The target is a Nudix hydrolase domain-containing protein from unclassified Gammaproteobacteria, and the sequence used here may be one domain of it. Its site combines an exposed loop, running from Lys93 to Asp102, with Tyr59, Arg60 and the strand residues His13, Arg16, Leu92, Arg109, Gln110 and Trp111. All the structures and binding outcomes that follow are computed, and none has been measured.

Target: MVERRRSCVFCLHENRLLAIELEDPTTRKRFWSLPGGAIEAGETASEAAIRETFEETGYRVQLTSRGFPTSYHFRWNCQTYDCTTYWFTAELKPTLPAVVDDATYLLKRQWLPWPKSDFLFSNNPAFNEAFERFSST

Starting binder: SREARRRLKAILRRVVERAERRGNVSPEDAIREFFREVRREGLSSGAEIAARIVFNNFGDAFAQVLEDFLRVLRSALREEYPPEEADRLMELFQ

Predicted structure:
Amino acid sequence: MVERRRSCVFCLHENRLLAIELEDPTTRKRFWSLPGGAIEAGETASEAAIRETFEETGYRVQLTSRGFPTSYHFRWNCQTYDCTTYWFTAELKPTLPAVVDDATYLLKRQWLPWPKSDFLFSNNPAFNEAFERFSST
Amino acid sequence: SREARRRLKAILRRVVERAERRGNVSPEDAIREFFREVRREGLSSGAEIAARIVFNNFGDAFAQVLEDFLRVLRSALREEYPPEEADRLMELFQ
Repeated sequence: MVERRRSCVFCLHENRLLAIELEDPTTRKRFWSLPGGAIEAGETASEAAIRETFEETGYRVQLTSRGFPTSYHFRWNCQTYDCTTYWFTAELKPTLPAVVDDATYLLKRQWLPWPKSDFLFSNNPAFNEAFERFSST
Repeated sequence: SREARRRLKAILRRVVERAERRGNVSPEDAIREFFREVRREGLSSGAEIAARIVFNNFGDAFAQVLEDFLRVLRSALREEYPPEEADRLMELFQ
């Protein structure tokens, strides 16, 4: 089991949530996630949140919370990860979306109607925990 | 073709980068500029690919109403193509 530290961004704009659709390169299973990814060496969780959001979606965001951690196991590309994810709320900066480079595992970004689309994340308990935290505030 | 798609995406990337440097956050202005650039670079025959690239990049930027995006796209296409061709292209996104 591989340890992994990640950041994720919950960016709600005009009742829509910024999301990405992913495809596991081995199983070809598709699922929705929030923009985010591994925290790199020398990078804070906050910096990773902003960087990964821009890389994956082309959108620039400003974080509006300190972030909170959750821990969970995650299976991807035949590997099981022991993940700690730092979750941030964010606001959309008023910039145009940059063109995002193609990636085999990242199918698309989309603004999902919210909270109407919350069922798309129900298969991952870490998202359920994070969403409960966001909705109770 | 893959080469036409690559060239068209490069045009859109430059258009967005220029808009950002100018502080222009209007997706409508960027979409119109993109199609003018497509014509200027002689890539008008790739209209379907160009429209799909714009749809993929900006279709969700009008998060509240897809209909507003489609209206902007139709208007921008009609500035650069005959109305009948623009309307036919818009049928791809019904």

The binder is a helical miniprotein of 94 residues. Its first helix lies along the target's Val99, Asp101 and Asp102, while the end of its third helix and the following loop meet Pro97, Arg109 and Trp111. Each candidate is made from, and compared with, the best design so far, called the baseline.

The first candidate combines V16I and N56D. The binder's Val16, in the first helix, grazes the target's Leu96, Pro97 and Ala98, and Asn56, in the third, grazes Arg109. The predicted outcome is a gain in binding, and both replacements enter the baseline. Ile16 extends its light contact to Val99, and Asp56 makes a backbone hydrogen bond to Arg109, although the binder's Ala63 and Gln64 lose hydrogen bonds to the target's Arg16 and Glu14. Extra hydrophobic reach and an acid near an arginine are both plausible benefits, but neither replacement can be credited alone.

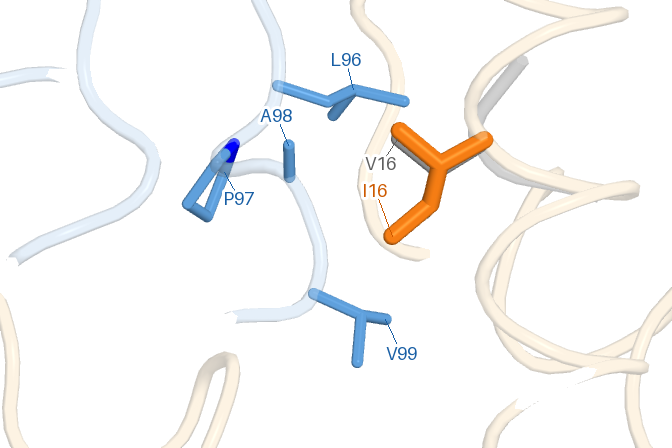
V16I beside the target's Leu96, Pro97, Ala98 and Val99, with the old side chain gray, the new one orange and target residues blue. Throughout, dashed lines are the polar contacts of just the one model drawn; a bond that most other predictions lack is treated as absent in the text.

A61S alters a binder loop residue that lightly touches the target's Tyr59 and Trp111. The computed verdict is unchanged binding, so the baseline stands. Ser61 holds no steady contact, which suggests that its hydroxyl finds no partner in this setting.

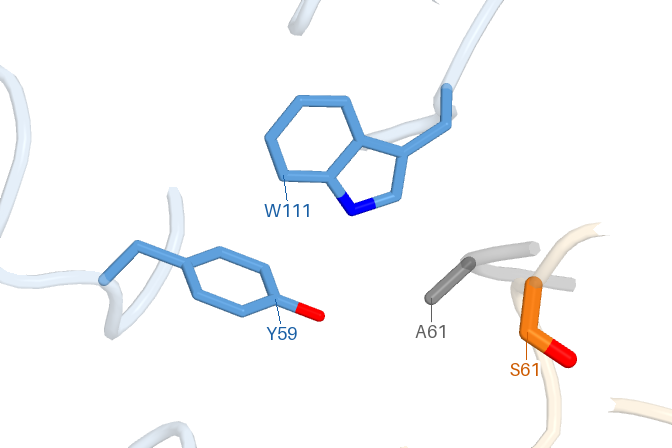
A61S with the target's Tyr59 and Trp111.

K9G removes a first-helix lysine that packs against the target's Val99, hydrogen-bonds to the backbone of Val100 and forms a salt bridge with Asp102. Introduced into the binder, it gives a predicted affinity that is severely compromised, and it is dropped. No reliable bound arrangement emerges. Lysine offers a hydrocarbon stem for the valine and a charged tip for the polar groups, and glycine, lacking both, probably leaves this stretch unanchored.

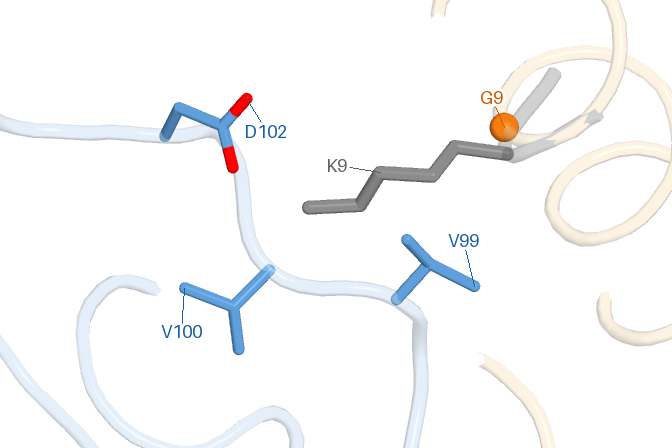
K9G laid onto the earlier design's pose, with the target's Val99, Val100 and Asp102.

N24M changes a binder loop residue at the fringe of the target's Leu96. The modelled outcome is no real change in binding, and Asn24 stays. Methionine also only brushes Leu96, apparently too peripheral for its hydrophobic character to matter.

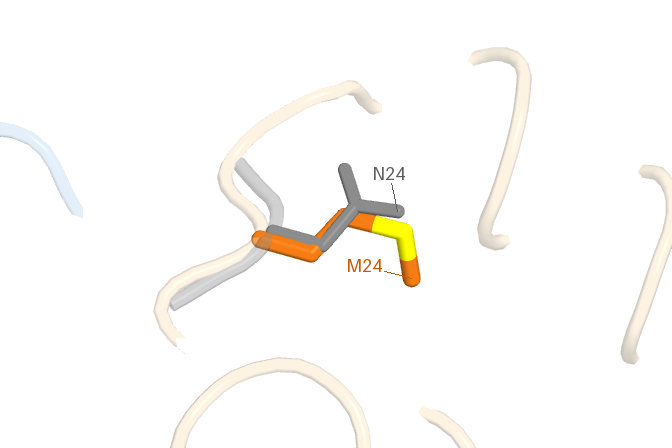
N24M, with no target residue near enough to be drawn.

Q64E puts a charge on a binder loop residue that hydrogen-bonds to the target's Glu14. The verdict is unchanged predicted binding, and the baseline is retained. Glu64 gives up the bond and just grazes the target's Glu14 and Arg16, while the binder's Ile16 settles against Ala98. These small shifts may offset one another.

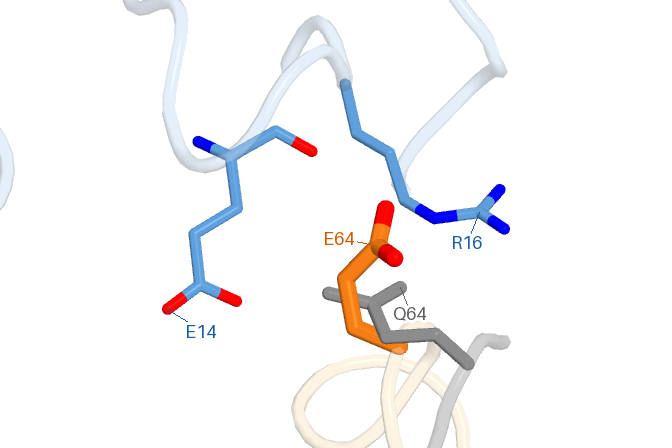
Q64E with the target's Glu14 and Arg16.

I16M returns to the first-helix position that skims the target from Leu96 to Val99. It gives a computed affinity that is compromised, so Ile16 remains. Met16 packs against Leu96 but loses the light contacts with the rest of that stretch. A compact, branched side chain may suit this shallow surface better than a long, flexible one.

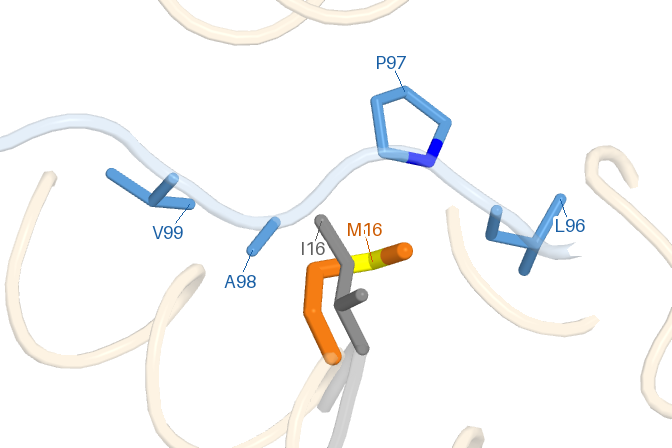
I16M with the target's Leu96, Pro97, Ala98 and Val99.

D60F replaces a binder loop aspartate that rests against the target's Gln110. The predicted outcome is no real change in binding, and the aspartate is kept. Phe60 packs against both Gln110 and Trp111, the binder's Asn57 gains a hydrogen bond to Arg109, and its Gln64 packs against Glu14. The added contact may merely compensate for losing an acid near the target's Arg109.

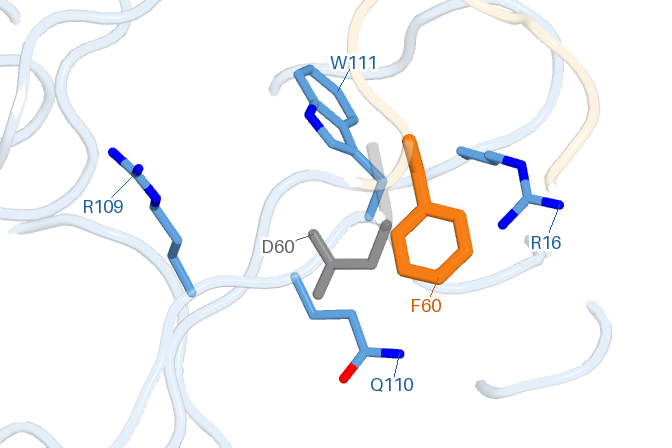
D60F with the target's Arg16, Arg109, Gln110 and Trp111.

R5K exchanges one basic residue for another in the first helix, where Arg5 forms a salt bridge with the target's Asp102. The modelled verdict is unchanged binding, and Arg5 stays. Lys5 makes no lasting contact, so this bridge seems dispensable, perhaps because the binder's Lys9 also pairs with Asp102.

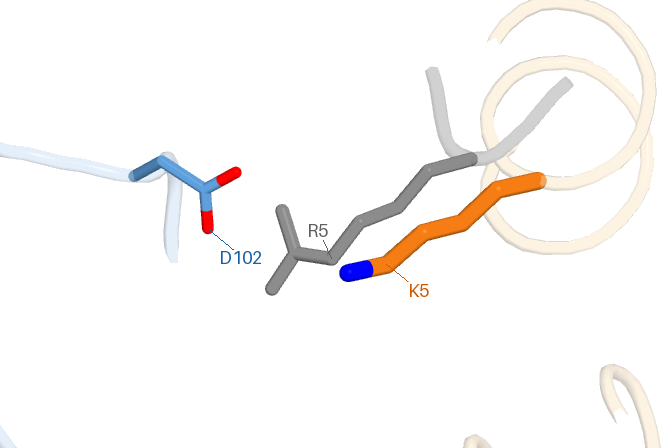
R5K with the target's Asp102.

N24V and N57Q come together. The binder's Asn24 brushes the target's Leu96, while Asn57, in the third helix, hydrogen-bonds to the backbone of Pro97 and makes a backbone hydrogen bond to Arg109. The pair gives a predicted affinity that is conserved, and neither is adopted. Val24 remains marginal. Gln57 keeps the asparagine's bonds, adds one to the backbone of Ala98 and packs against Val99. The longer amide appears to be accommodated, though its extra contacts bring the pair no evident advantage.

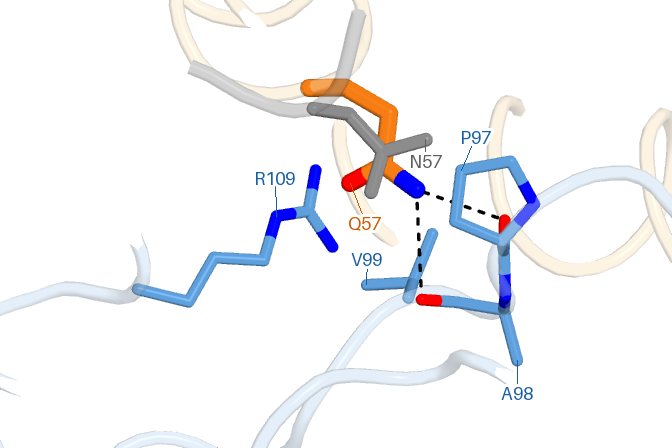
N57Q with the target's Pro97, Ala98, Val99 and Arg109.

K9Y puts an aromatic ring in place of the binder lysine that engages the target's Val99, Val100 and Asp102. The computed outcome is a large loss of binding, and Lys9 is retained. The complex cannot be modelled with confidence. Since tyrosine and glycine fare alike, bulk is evidently insufficient, and the position probably needs lysine's flexible reach and positive charge.

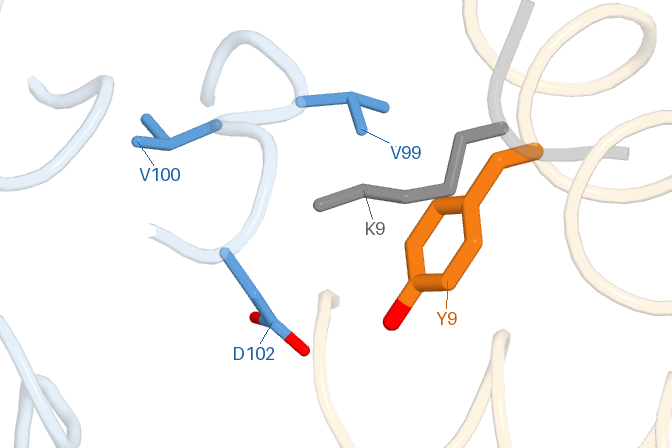
K9Y with the target's Val99, Val100 and Asp102.

The next candidate carries R13V and D60K. The binder's Arg13, in the first helix, packs against the target's Val99 and forms a salt bridge with Asp101, and its Asp60 lies against Gln110. The verdict is greatly reduced predicted binding, and both are discarded. No dependable pose is found. Valine cannot make the salt bridge, and lysine may bring a like charge near the target's Arg109, so either or both could be responsible.

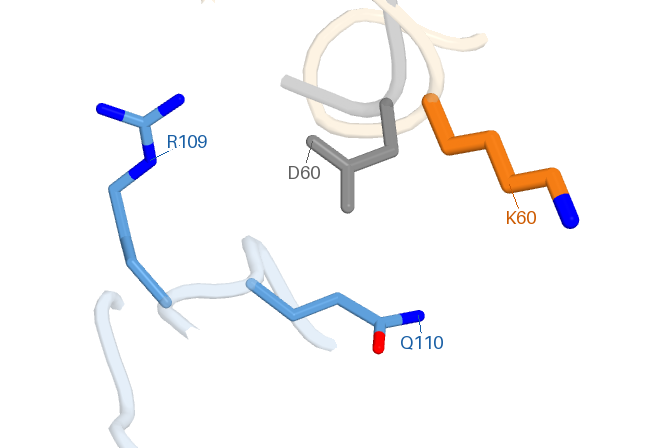
D60K laid onto the earlier design's pose, with the target's Arg109 and Gln110.

A63F enlarges a binder loop residue that only grazes the target's Arg16. Introduced into the binder, it gives a modelled affinity that is improved, and it joins the baseline. Phe63 has no steady contact with the target in this candidate, so the contacts do not explain the gain.

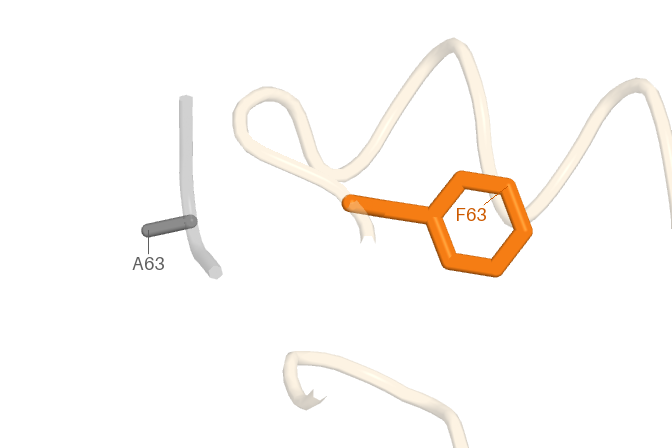
A63F with the old binder laid onto the new pose and no target residue near enough to be drawn.

D56G and F63L alter the binder's Asp56, which makes a backbone hydrogen bond to the target's Arg109, and Phe63, which has no regular partner. The predicted outcome is a large loss of binding, and the baseline stands. The candidate has no reliable placement on the target. Glycine may loosen the third helix and leucine may undo the benefit of phenylalanine, but their effects cannot be separated.

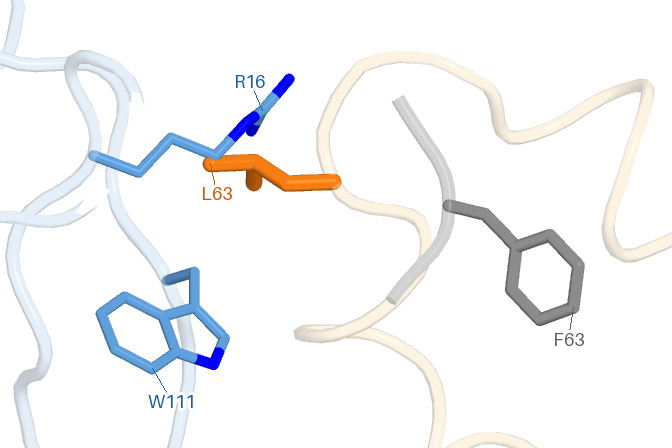
F63L laid onto the earlier design's pose, with the target's Arg16 and Trp111.

F62V shrinks a binder loop residue that has no steady target contact. The computed verdict is improved binding, and Val62 is carried forward. It too lacks a persistent partner here, leaving the gain unexplained by contacts, though a smaller side chain might let the loop settle more easily.

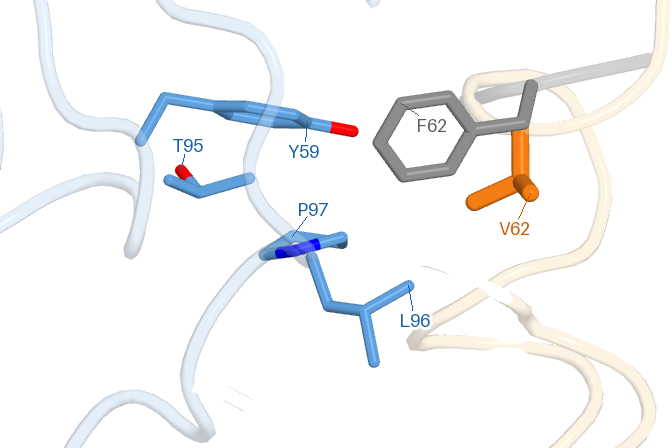
F62V with the target's Tyr59, Thr95, Leu96 and Pro97.

A61S is now tried beside Val62 and Phe63, in a baseline where the binder's Ala61 grazes the target's Arg16. It gives a predicted affinity that is improved, and it is adopted. Ser61 lightly touches Tyr59 and Trp111, which hardly accounts for the gain. The same replacement was neutral earlier, so its value probably depends on the altered loop around it.

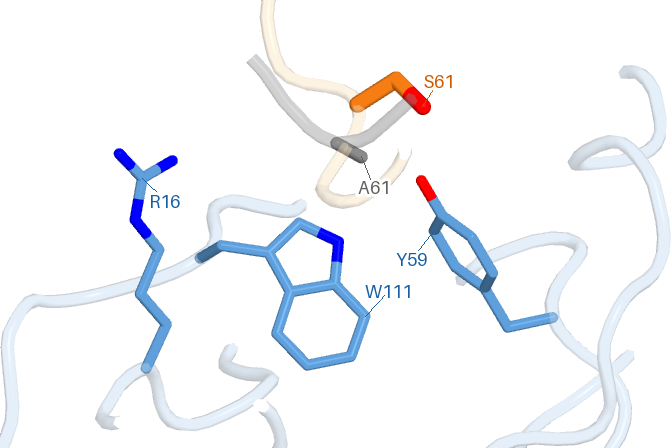
A61S with the target's Arg16, Tyr59 and Trp111.

R52E reverses the charge of a third-helix residue with no steady target contact. The modelled outcome is a loss of binding, so Arg52 stays. Glu52 also makes no lasting contact, but the binder's Arg5 loses its salt bridge with the target's Asp102. That loss was tolerated in R5K, so a broader electrostatic or structural effect seems more likely.

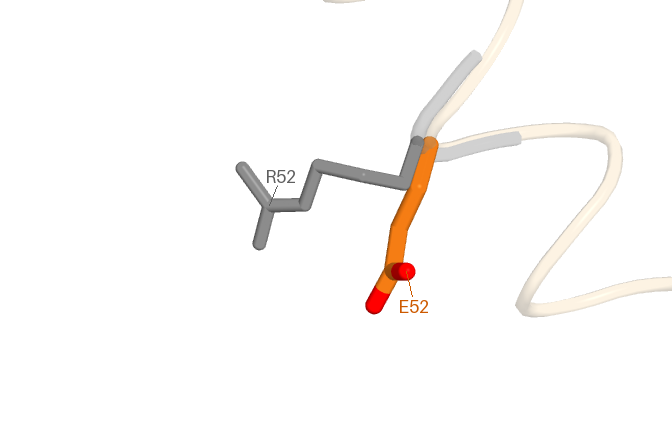
R52E, with no target residue near enough to be drawn.

The best design carries V16I, N56D, A61S, F62V and A63F. It is predicted to bind far better than the starting binder, with a confidently modelled interface. In this complex the binder's Val62 packs against the target's His13, Leu92 and Trp111, and Phe63 against Leu92 and Pro94, contacts that were not established when those replacements first appeared.

Final binder: SREARRRLKAILRRVIERAERRGNVSPEDAIREFFREVRREGLSSGAEIAARIVFDNFGDSVFQVLEDFLRVLRSALREEYPPEEADRLMELFQ

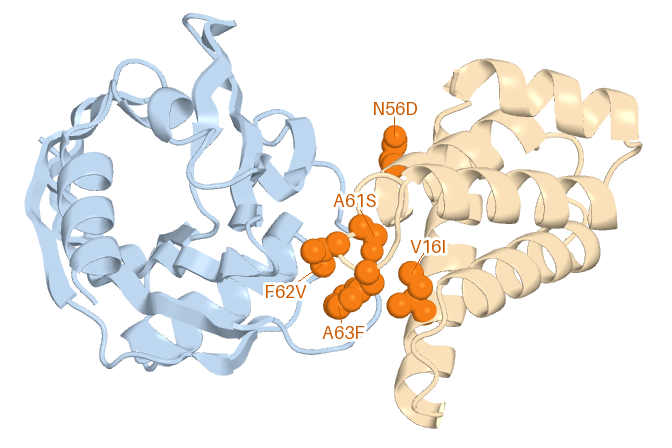
The whole final complex, with the target pale blue, the binder pale orange and side chains that differ from the start as orange spheres.

Against this target, the predictions favor long, basic side chains that cross Val99 to reach Asp101 and Asp102. The binder's Lys9 is the clearest case, with Arg13 in a similar role and Arg5 less critical. Beside them, the binder's Leu12, Ile16, Pro27 and Phe58 cover the target's hydrophobic stretch from Leu96 to Val99, with isoleucine preferred to methionine at position 16. An amide at binder position 57 bonds to the target's backbone, and the binder's Glu20 pairs with the target's Arg60. In the binder's loop, the favored combination is serine at 61, a small hydrophobic residue at 62 and an aromatic one at 63, facing the surface around the target's Leu92 and Trp111. Binder positions 24 and 64 tolerate the changes tried.

The predictions disfavor glycine or tyrosine at binder position 9, glutamate at 52, and the pairs R13V with D60K and D56G with F63L. They also show that added contacts need not improve modelled binding, and that a neutral replacement can become useful once its neighbors have changed.